# Side-chain choices in a nanobody against an IS200-like transposase

The target is a bacterial transposase IS200-like domain-containing protein.

Target sequence: MARPLRIQHEGAFYHVTSRGNERKRIFFSKADYDRFKTYLEEAREKYAYRLHCYVLMPNHYHLLIETPGGNLSKVMHYINGSYTNYINRRKGRTGHLFQYPWGQPLT

Starting nanobody, numbered sequentially along the chain: QVQLVESGGGLVRTGGSLRLSCAASGSISSLYLMKWYRQAPGLQREWIATITFNGRVIYASSVEGRFTGSRENEETVYLYLNNLEPEDTAVYYCEVTDLVRDENYWGQGTQVTVSS

Structure prediction before any mutation:
Amino acid sequence: MARPLRIQHEGAFYHVTSRGNERKRIFFSKADYDRFKTYLEEAREKYAYRLHCYVLMPNHYHLLIETPGGNLSKVMHYINGSYTNYINRRKGRTGHLFQYPWGQPLT
Amino acid sequence: QVQLVESGGGLVRTGGSLRLSCAASGSISSLYLMKWYRQAPGLQREWIATITFNGRVIYASSVEGRFTGSRENEETVYLYLNNLEPEDTAVYYCEVTDLVRDENYWGQGTQVTVSS
């Protein structure tokens, strides 16, 4: 079979929500927001997704994202994983920063 | 509290058109998404379109080119349904997601029936 019919020929659109464990903050300073945006850009270069809009709040974020390659799980793993590692080093913590699985309201 | 009211549904013949509206009342932040869904009997609810707070409209492939979403004002959006077919028969729902509060709200739905 050459390709999955719809996923390979169409971008899939997702409304993604990620929030901190126990509703705790995930962004503590401007530097944290800026670092997260860096990981967004790195993920975009690596996985070629399109970002239609986003909102970053102290204890959660939303993305409206299009993944032409059908690779949302890889994209989100990179973004949340990279940011969690950054925060863990910065705050001297271990373990997960975000609730798992990330929230994905129907698009 | 946010309340959503859909309207504009009805009975229409194949090839016809309808305009649905969704009016929001109550306290919504300025950062929100307005979404249209539909649910045919016996099927799962299907996403149709999203209207973003920055004015972009994104469509599901099943309706792209036939349906057009637009924003009338801060409280009201439309969905224009064109070239309707019997397969478009469903209850059409409006959903709002308040991105600041991380909350969502649903309307009661409006019935669209497309006859042969």

All structures and binding changes here are computed predictions, not measurements.

## 1. Leu33Ile + Arg56Tyr

This variant comes out far behind the starting design in the prediction, with no reliable placement on the target. Originally, Leu33 in CDR1 rests against target His15, and Arg56 in CDR2 grazes target His52. Branching near the backbone at 33 or a bulky ring at 56 may fit poorly.

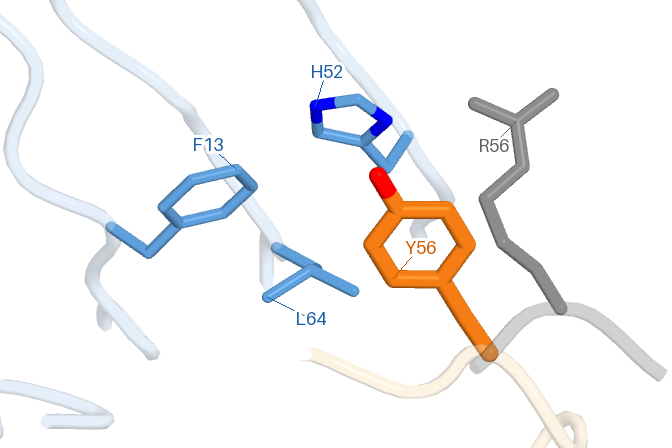
Arg56Tyr near target Phe13, His52 and Leu64, with the old side chain gray, the new one orange and target residues blue. Only one of the repeated predictions is pictured each time, with dashes for its possible hydrogen bonds; the discussion ignores those that don't recur across predictions.

## 2. Asn54Ser + Tyr59Phe

Predicted affinity decreases sharply, and the binding mode becomes uncertain. Both CDR2 residues are peripheral in the baseline, Asn54 brushing target His52 and Cys53, and Tyr59 brushing target Phe13. Such light contacts do not explain the loss.

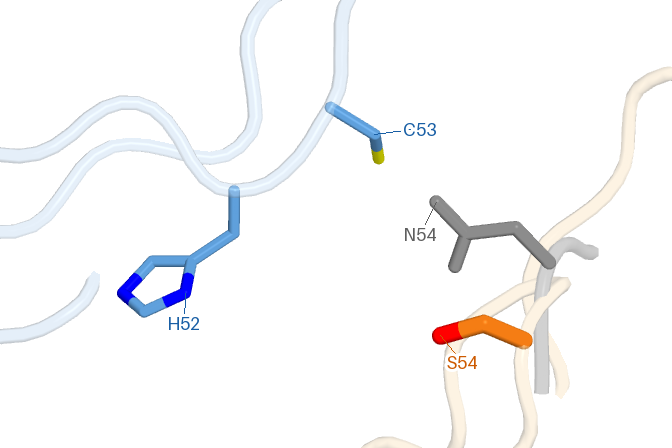
Asn54Ser beside target His52 and Cys53.

## 3. Thr50Asp + Leu99Gly

The pair is predicted to weaken binding greatly, leaving no dependable pose. Leu99 in CDR3 normally lies against target Val55 and His62, while its backbone hydrogen-bonds to target His60 and His62. Glycine removes that side chain and may loosen the loop. In CDR2, Asp50 would bring a charge near hydrophobic target Leu64.

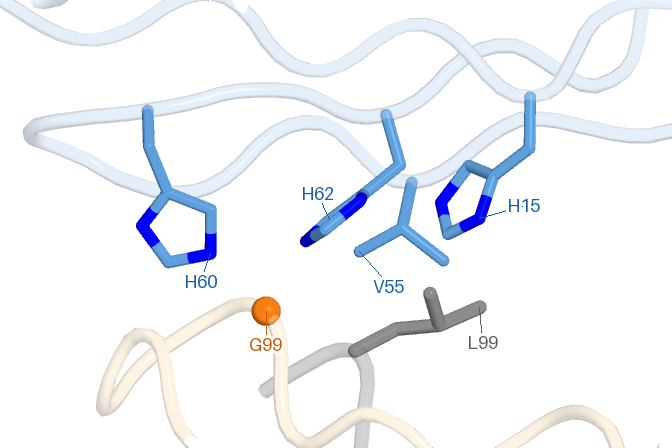
Leu99Gly overlaid on the baseline pose, with target His15, Val55, His60 and His62.

## 4. Ile58Gln + Val100Ile

The prediction puts this variant far behind, without a settled pose. Baseline Ile58 in CDR2 sits against target Phe13, His52 and Leu64, and Val100 in CDR3 meets target Met57. A polar amide on the largely hydrophobic patch at 58 seems the likelier problem.

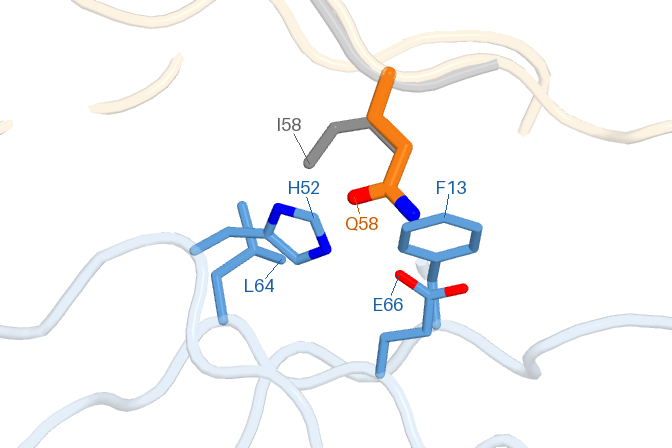
Ile58Gln overlaid on the baseline pose, with target Phe13, His52, Leu64 and Glu66.

## 5. Thr50Ser + Leu99Ile

Predicted binding weakens greatly, and no convincing complex forms. Serine removes a methyl group near target Leu64. Isoleucine keeps leucine's size but branches closer to the backbone, which may disturb the fit against target Val55 and His62.

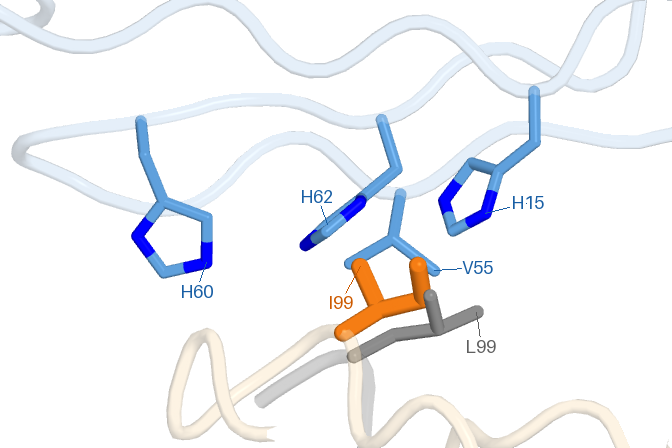
Leu99Ile overlaid on the baseline pose, with target His15, Val55, His60 and His62.

## 6. Phe53Trp + Asp102His

Modelled affinity drops steeply, with the nanobody's position unresolved. In the baseline, CDR2's Phe53 covers target Cys53 and Val55, where tryptophan may be too large. CDR3's Asp102 forms a salt bridge with target Arg19, touches His60 and hydrogen-bonds to His62. Histidine lacks the negative charge for that bridge.

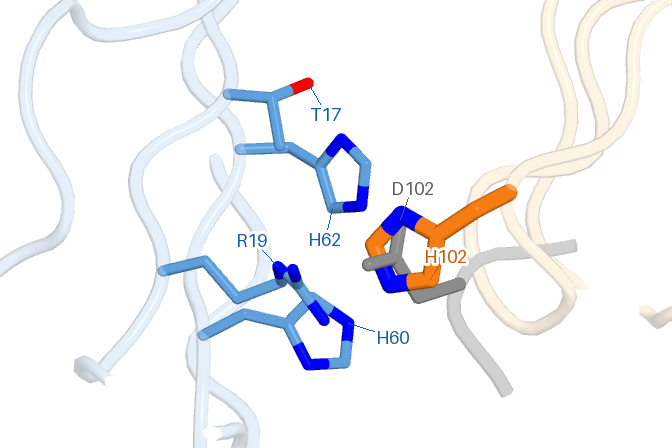
Asp102His with target Thr17, Arg19, His60 and His62.

## 7. Val57Ile + Ile58Met

This variant comes out ahead in the prediction and becomes the baseline. CDR2 position 57 has no persistent target contact before or after, and Met58 keeps isoleucine's partners, target Phe13, His52 and Leu64. Flexible methionine may fit that patch more closely, although the unchanged contacts do not reveal which substitution helps.

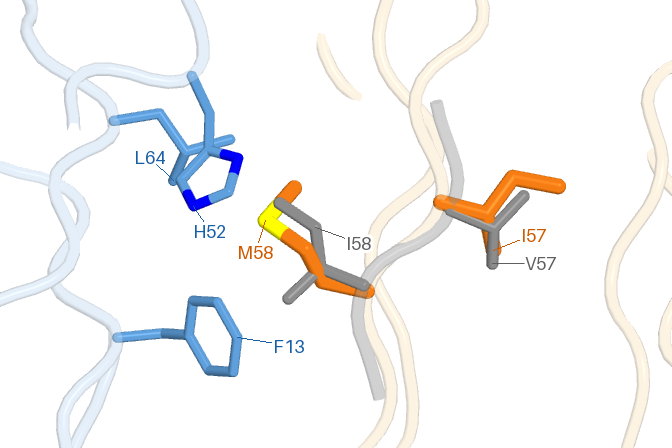
Ile58Met and Val57Ile with target Phe13, His52 and Leu64.

## 8. Leu31Lys + Arg56Lys

Predicted affinity increases, and both lysines are carried forward. Lys31 in CDR1 retains leucine's contact with target Val55, presumably through its hydrocarbon stem. Lys56 still leans on target His52 but loses the hydrogen bond that Arg56 makes to its backbone in the preceding baseline. Binder Asn54 now bonds to that backbone instead, an exchange that may contribute to the gain.

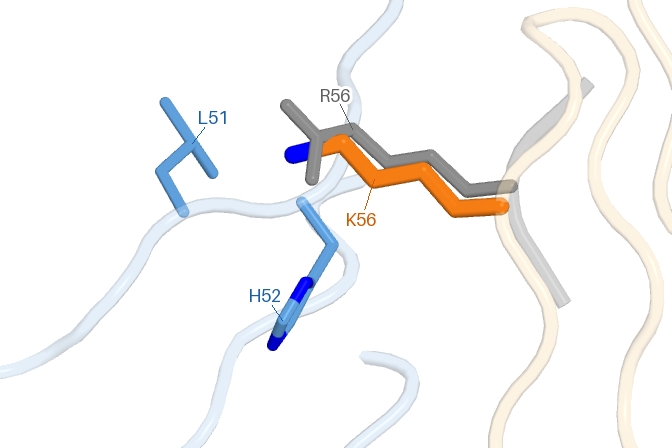
Arg56Lys beside target Leu51 and His52.

## 9. Tyr59Ser + Asp102Tyr

These substitutions are predicted to weaken binding severely, and no clear pose emerges. Serine removes the ring that skims target Phe13. Tyr102 puts a large neutral ring where a small carboxylate pairs with target Arg19, probably the more serious disruption.

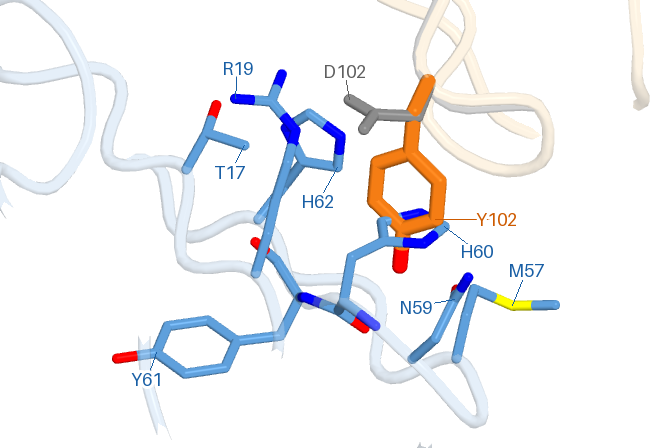
Asp102Tyr overlaid on the baseline pose, with target Thr17, Arg19, Met57, Asn59, His60, Tyr61 and His62.

## 10. Asn54Lys + Met58Ile

The variant falls behind the baseline in the prediction. Lys54 gives up asparagine's hydrogen bond to the backbone of target His52 and finds no lasting replacement. Ile58 keeps target Phe13 and Leu64 but no longer reaches His52. Both losses involve the same histidine, suggesting that it helps anchor CDR2.

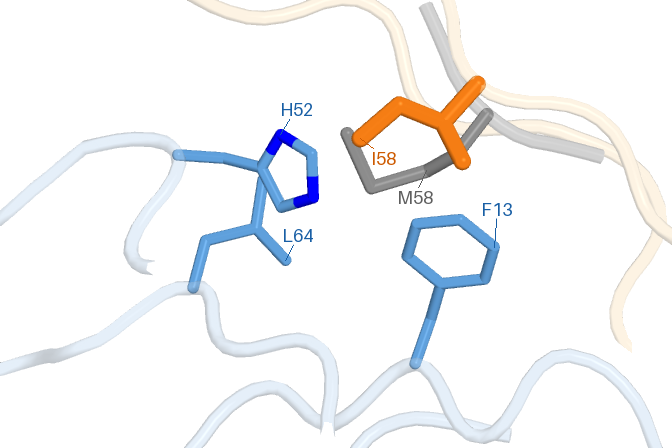
Met58Ile with target Phe13, His52 and Leu64.

## 11. Thr52Arg + Asp102Glu

Computed affinity decreases greatly, and the complex has no trustworthy arrangement. Compact Thr52 in CDR2 ordinarily contacts target Cys53, where a long, charged arginine may not fit. Glu102 preserves the charge facing target Arg19, but its extra methylene could misplace the carboxylate.

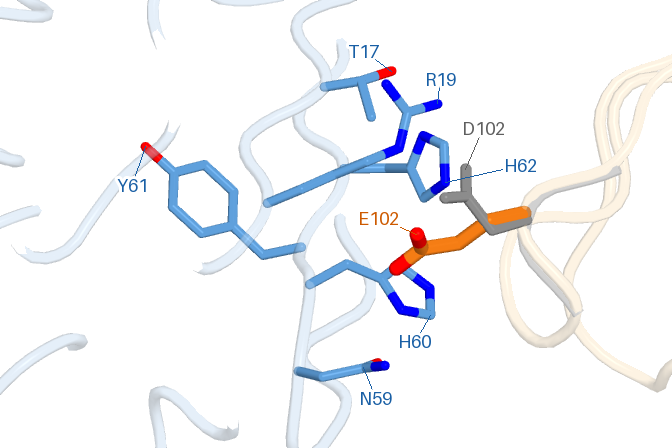
Asp102Glu overlaid on the baseline pose, with target Thr17, Arg19, Asn59, His60, Tyr61 and His62.

## 12. Tyr59Trp + Val100Gln

Predicted binding is weaker than the baseline's. Trp59 loses tyrosine's faint contact with target Phe13. Gln100 still touches target Met57, but a polar side chain may suit this hydrophobic partner less well than valine does.

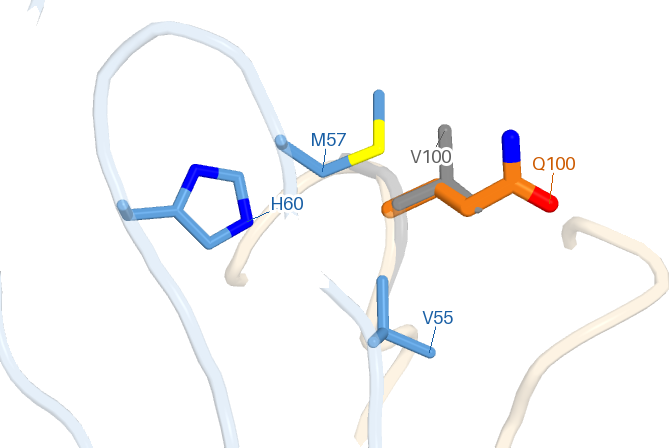
Val100Gln with target Val55, Met57 and His60.

## 13. Leu33His + Tyr59Ser

This pair comes out far behind in the prediction and yields no credible pose. A polar ring replaces the leucine lying against target His15, while serine again removes the ring near target Phe13. Either could be responsible.

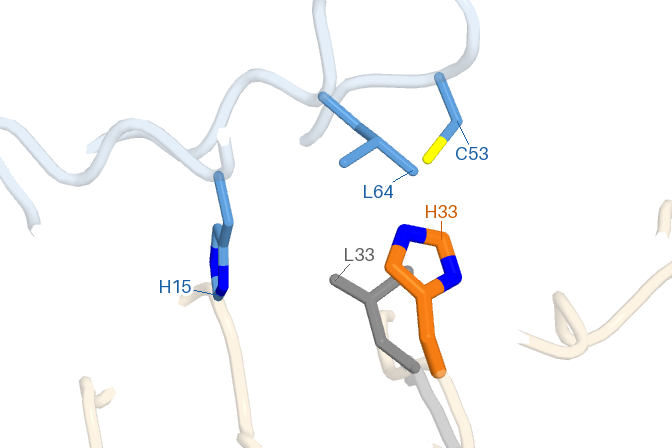
Leu33His overlaid on the baseline pose, with target His15, Cys53 and Leu64.

## 14. Thr50Val + Val100Ile

The substitutions are predicted to strengthen binding, making this the new baseline. Thr50 only skims target Leu64 and Leu106, whereas Val50 settles against Leu64. Exchanging a hydroxyl for a methyl plausibly suits this hydrophobic spot, consistent with the predicted losses for the variants carrying Asp50 or Ser50.

Ile100 keeps its contact with target Met57 and adds a backbone hydrogen bond to target His60. Its presence here also points toward Ile58Gln as the difficulty in variant 4.

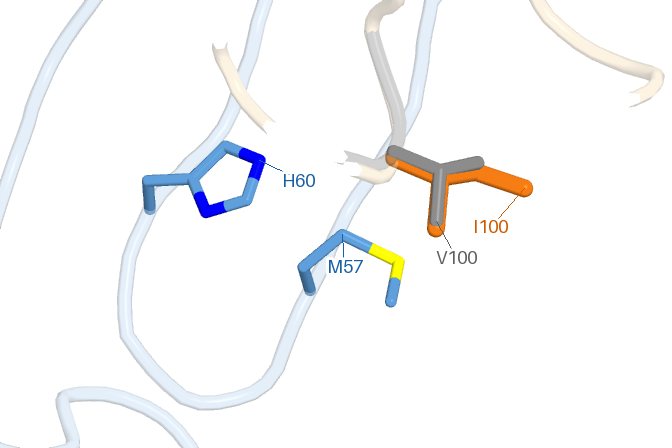
Val100Ile with target Met57 and His60.

## 15. Leu33Met + Lys35Arg

Predicted affinity decreases. Met33 keeps target His15 and also reaches Leu64. In CDR1, Arg35 retains lysine's hydrogen bond to target His15, adding another to Gln8 and a salt bridge with Glu10, but loses the packing against His15 and Leu106. That packing may be worth more than the new polar contacts.

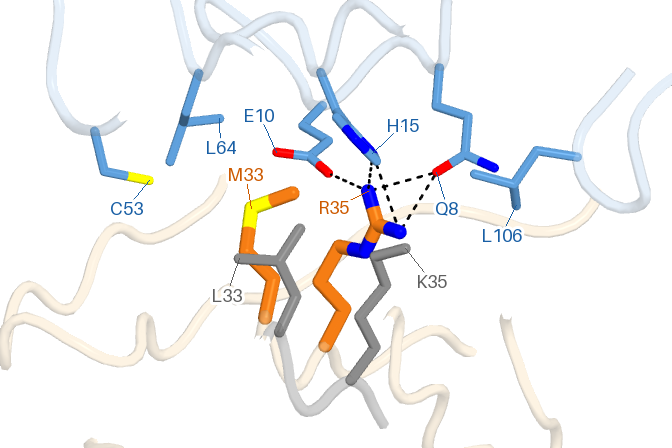
Lys35Arg and Leu33Met with target Gln8, Glu10, His15, Cys53, Leu64 and Leu106.

## 16. Tyr59Phe + Leu99Ile

The prediction places this variant far behind. Locally, little changes: Phe59 still brushes target Phe13, and Ile99 keeps target Val55, His62 and its backbone bond to His60. Elsewhere, binder Asn54 loses its hydrogen bond to target His52, and binder Ile100 its bond to target His60. Conservative substitutions may thus shift neighboring parts of the loops.

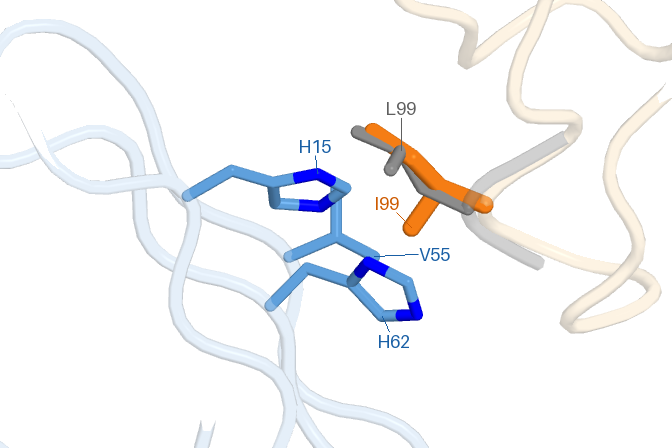
Leu99Ile with target His15, Val55 and His62.

## 17. Lys35Thr + Thr97Ala

Binding is predicted to weaken. Thr35 loses lysine's hydrogen bond and packing with target His15 and only grazes Leu106. Ala97 in CDR3 scarcely reaches target His15, which threonine contacts firmly, and binder Lys56 leaves target His52. The shorter side chains probably leave His15 poorly covered.

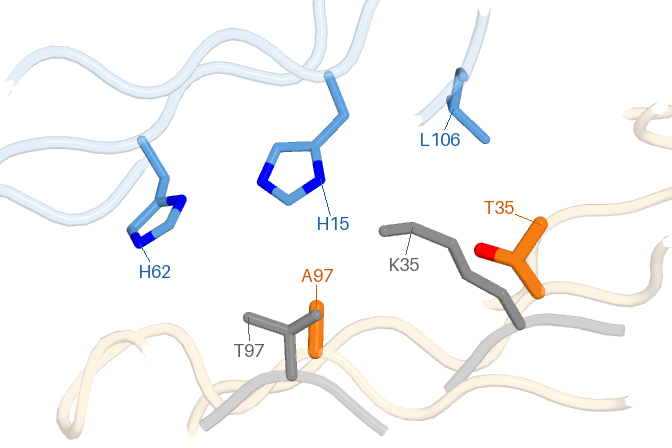
Lys35Thr and Thr97Ala with target His15, His62 and Leu106.

## 18. Thr97Ala + Asp102Glu

Modelled affinity falls sharply. Ala97 again withdraws from target His15. Glu102 keeps target Arg19 and His60, but loses the salt bridge with Arg23 and the hydrogen bond to His62 that aspartate makes in this baseline. Binder Leu99 gains a backbone bond to target His62, while Lys35 stops packing against target His15 and Ile100 loses its bond to target His60. Reach, as well as charge, appears to matter at 102.

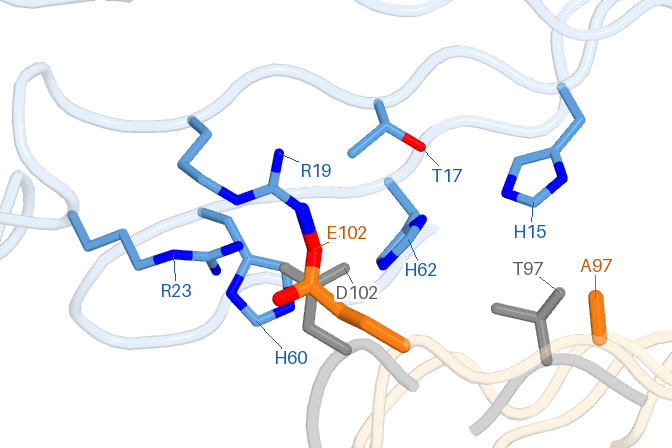
Asp102Glu and Thr97Ala with target His15, Thr17, Arg19, Arg23, His60 and His62.

## 19. Leu33Phe + Leu99Ile

This variant ends up far behind in the prediction. Phe33 extends beyond target His15 to Cys53 and Leu64, and Ile99 retains leucine's contacts. However, binder Thr52 leaves target Cys53, and binder Asn54 and Ile100 lose their hydrogen bonds. Those bonds also disappear in variant 16, casting suspicion on the shared Leu99Ile, while the new ring may crowd out Thr52.

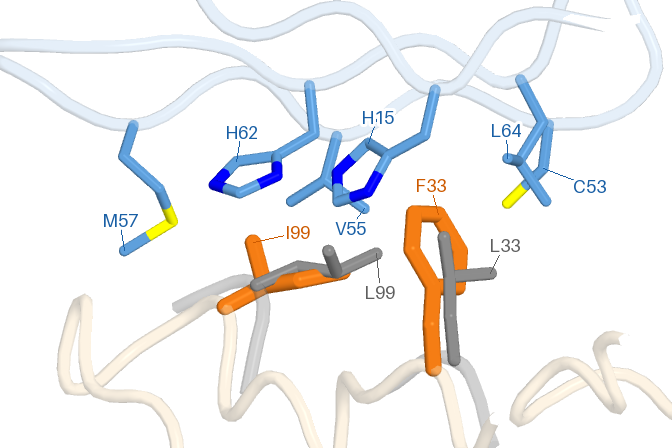
Leu99Ile and Leu33Phe with target His15, Cys53, Val55, Met57, His62 and Leu64.

## What the predictions favor

The best design is variant 14, which combines Leu31Lys, Thr50Val, Arg56Lys, Val57Ile, Ile58Met and Val100Ile. Its interface is modelled with confidence, and its predicted binding is far stronger than the starting design's.

Final nanobody: QVQLVESGGGLVRTGGSLRLSCAASGSISSKYLMKWYRQAPGLQREWIAVITFNGKIMYASSVEGRFTGSRENEETVYLYLNNLEPEDTAVYYCEVTDLIRDENYWGQGTQVTVSS

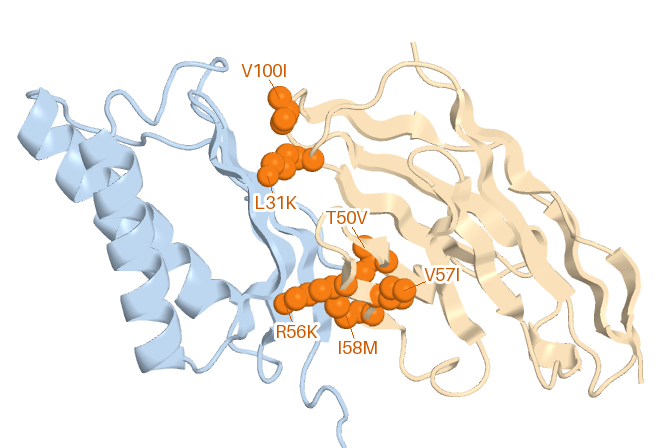
The final complex, with the target pale blue, the binder pale orange and the substituted side chains as orange spheres.

Substitutions are tested in pairs, so individual preferences remain inferences. The predictions favor hydrophobic side chains across the target's strands: binder Trp47 and Met58 on Phe13, Val50 and Met58 on Leu64, Phe53 and Leu99 on Val55, and Ile100 on Met57. Compact Thr52 suits target Cys53, and Lys31 can serve beside target Val55.

The polar anchors appear to need precise reach. Binder Leu33, Lys35 and Thr97 surround target His15, Asn54 bonds to the backbone of target His52 with Lys56 alongside, and the backbone at 99 and 100 engages target His60. Short, acidic Asp102 links target Arg19, Arg23 and His62.

The predictions discourage polar replacements at binder positions 50, 58 and 100, extra bulk at 52 and 53, and shortening at 35 and 97. Every variant replacing Leu33, Tyr59, Leu99 or Asp102 comes out behind, even with a close chemical relative, so the favored course is to keep them and avoid trading established packing for additional contacts.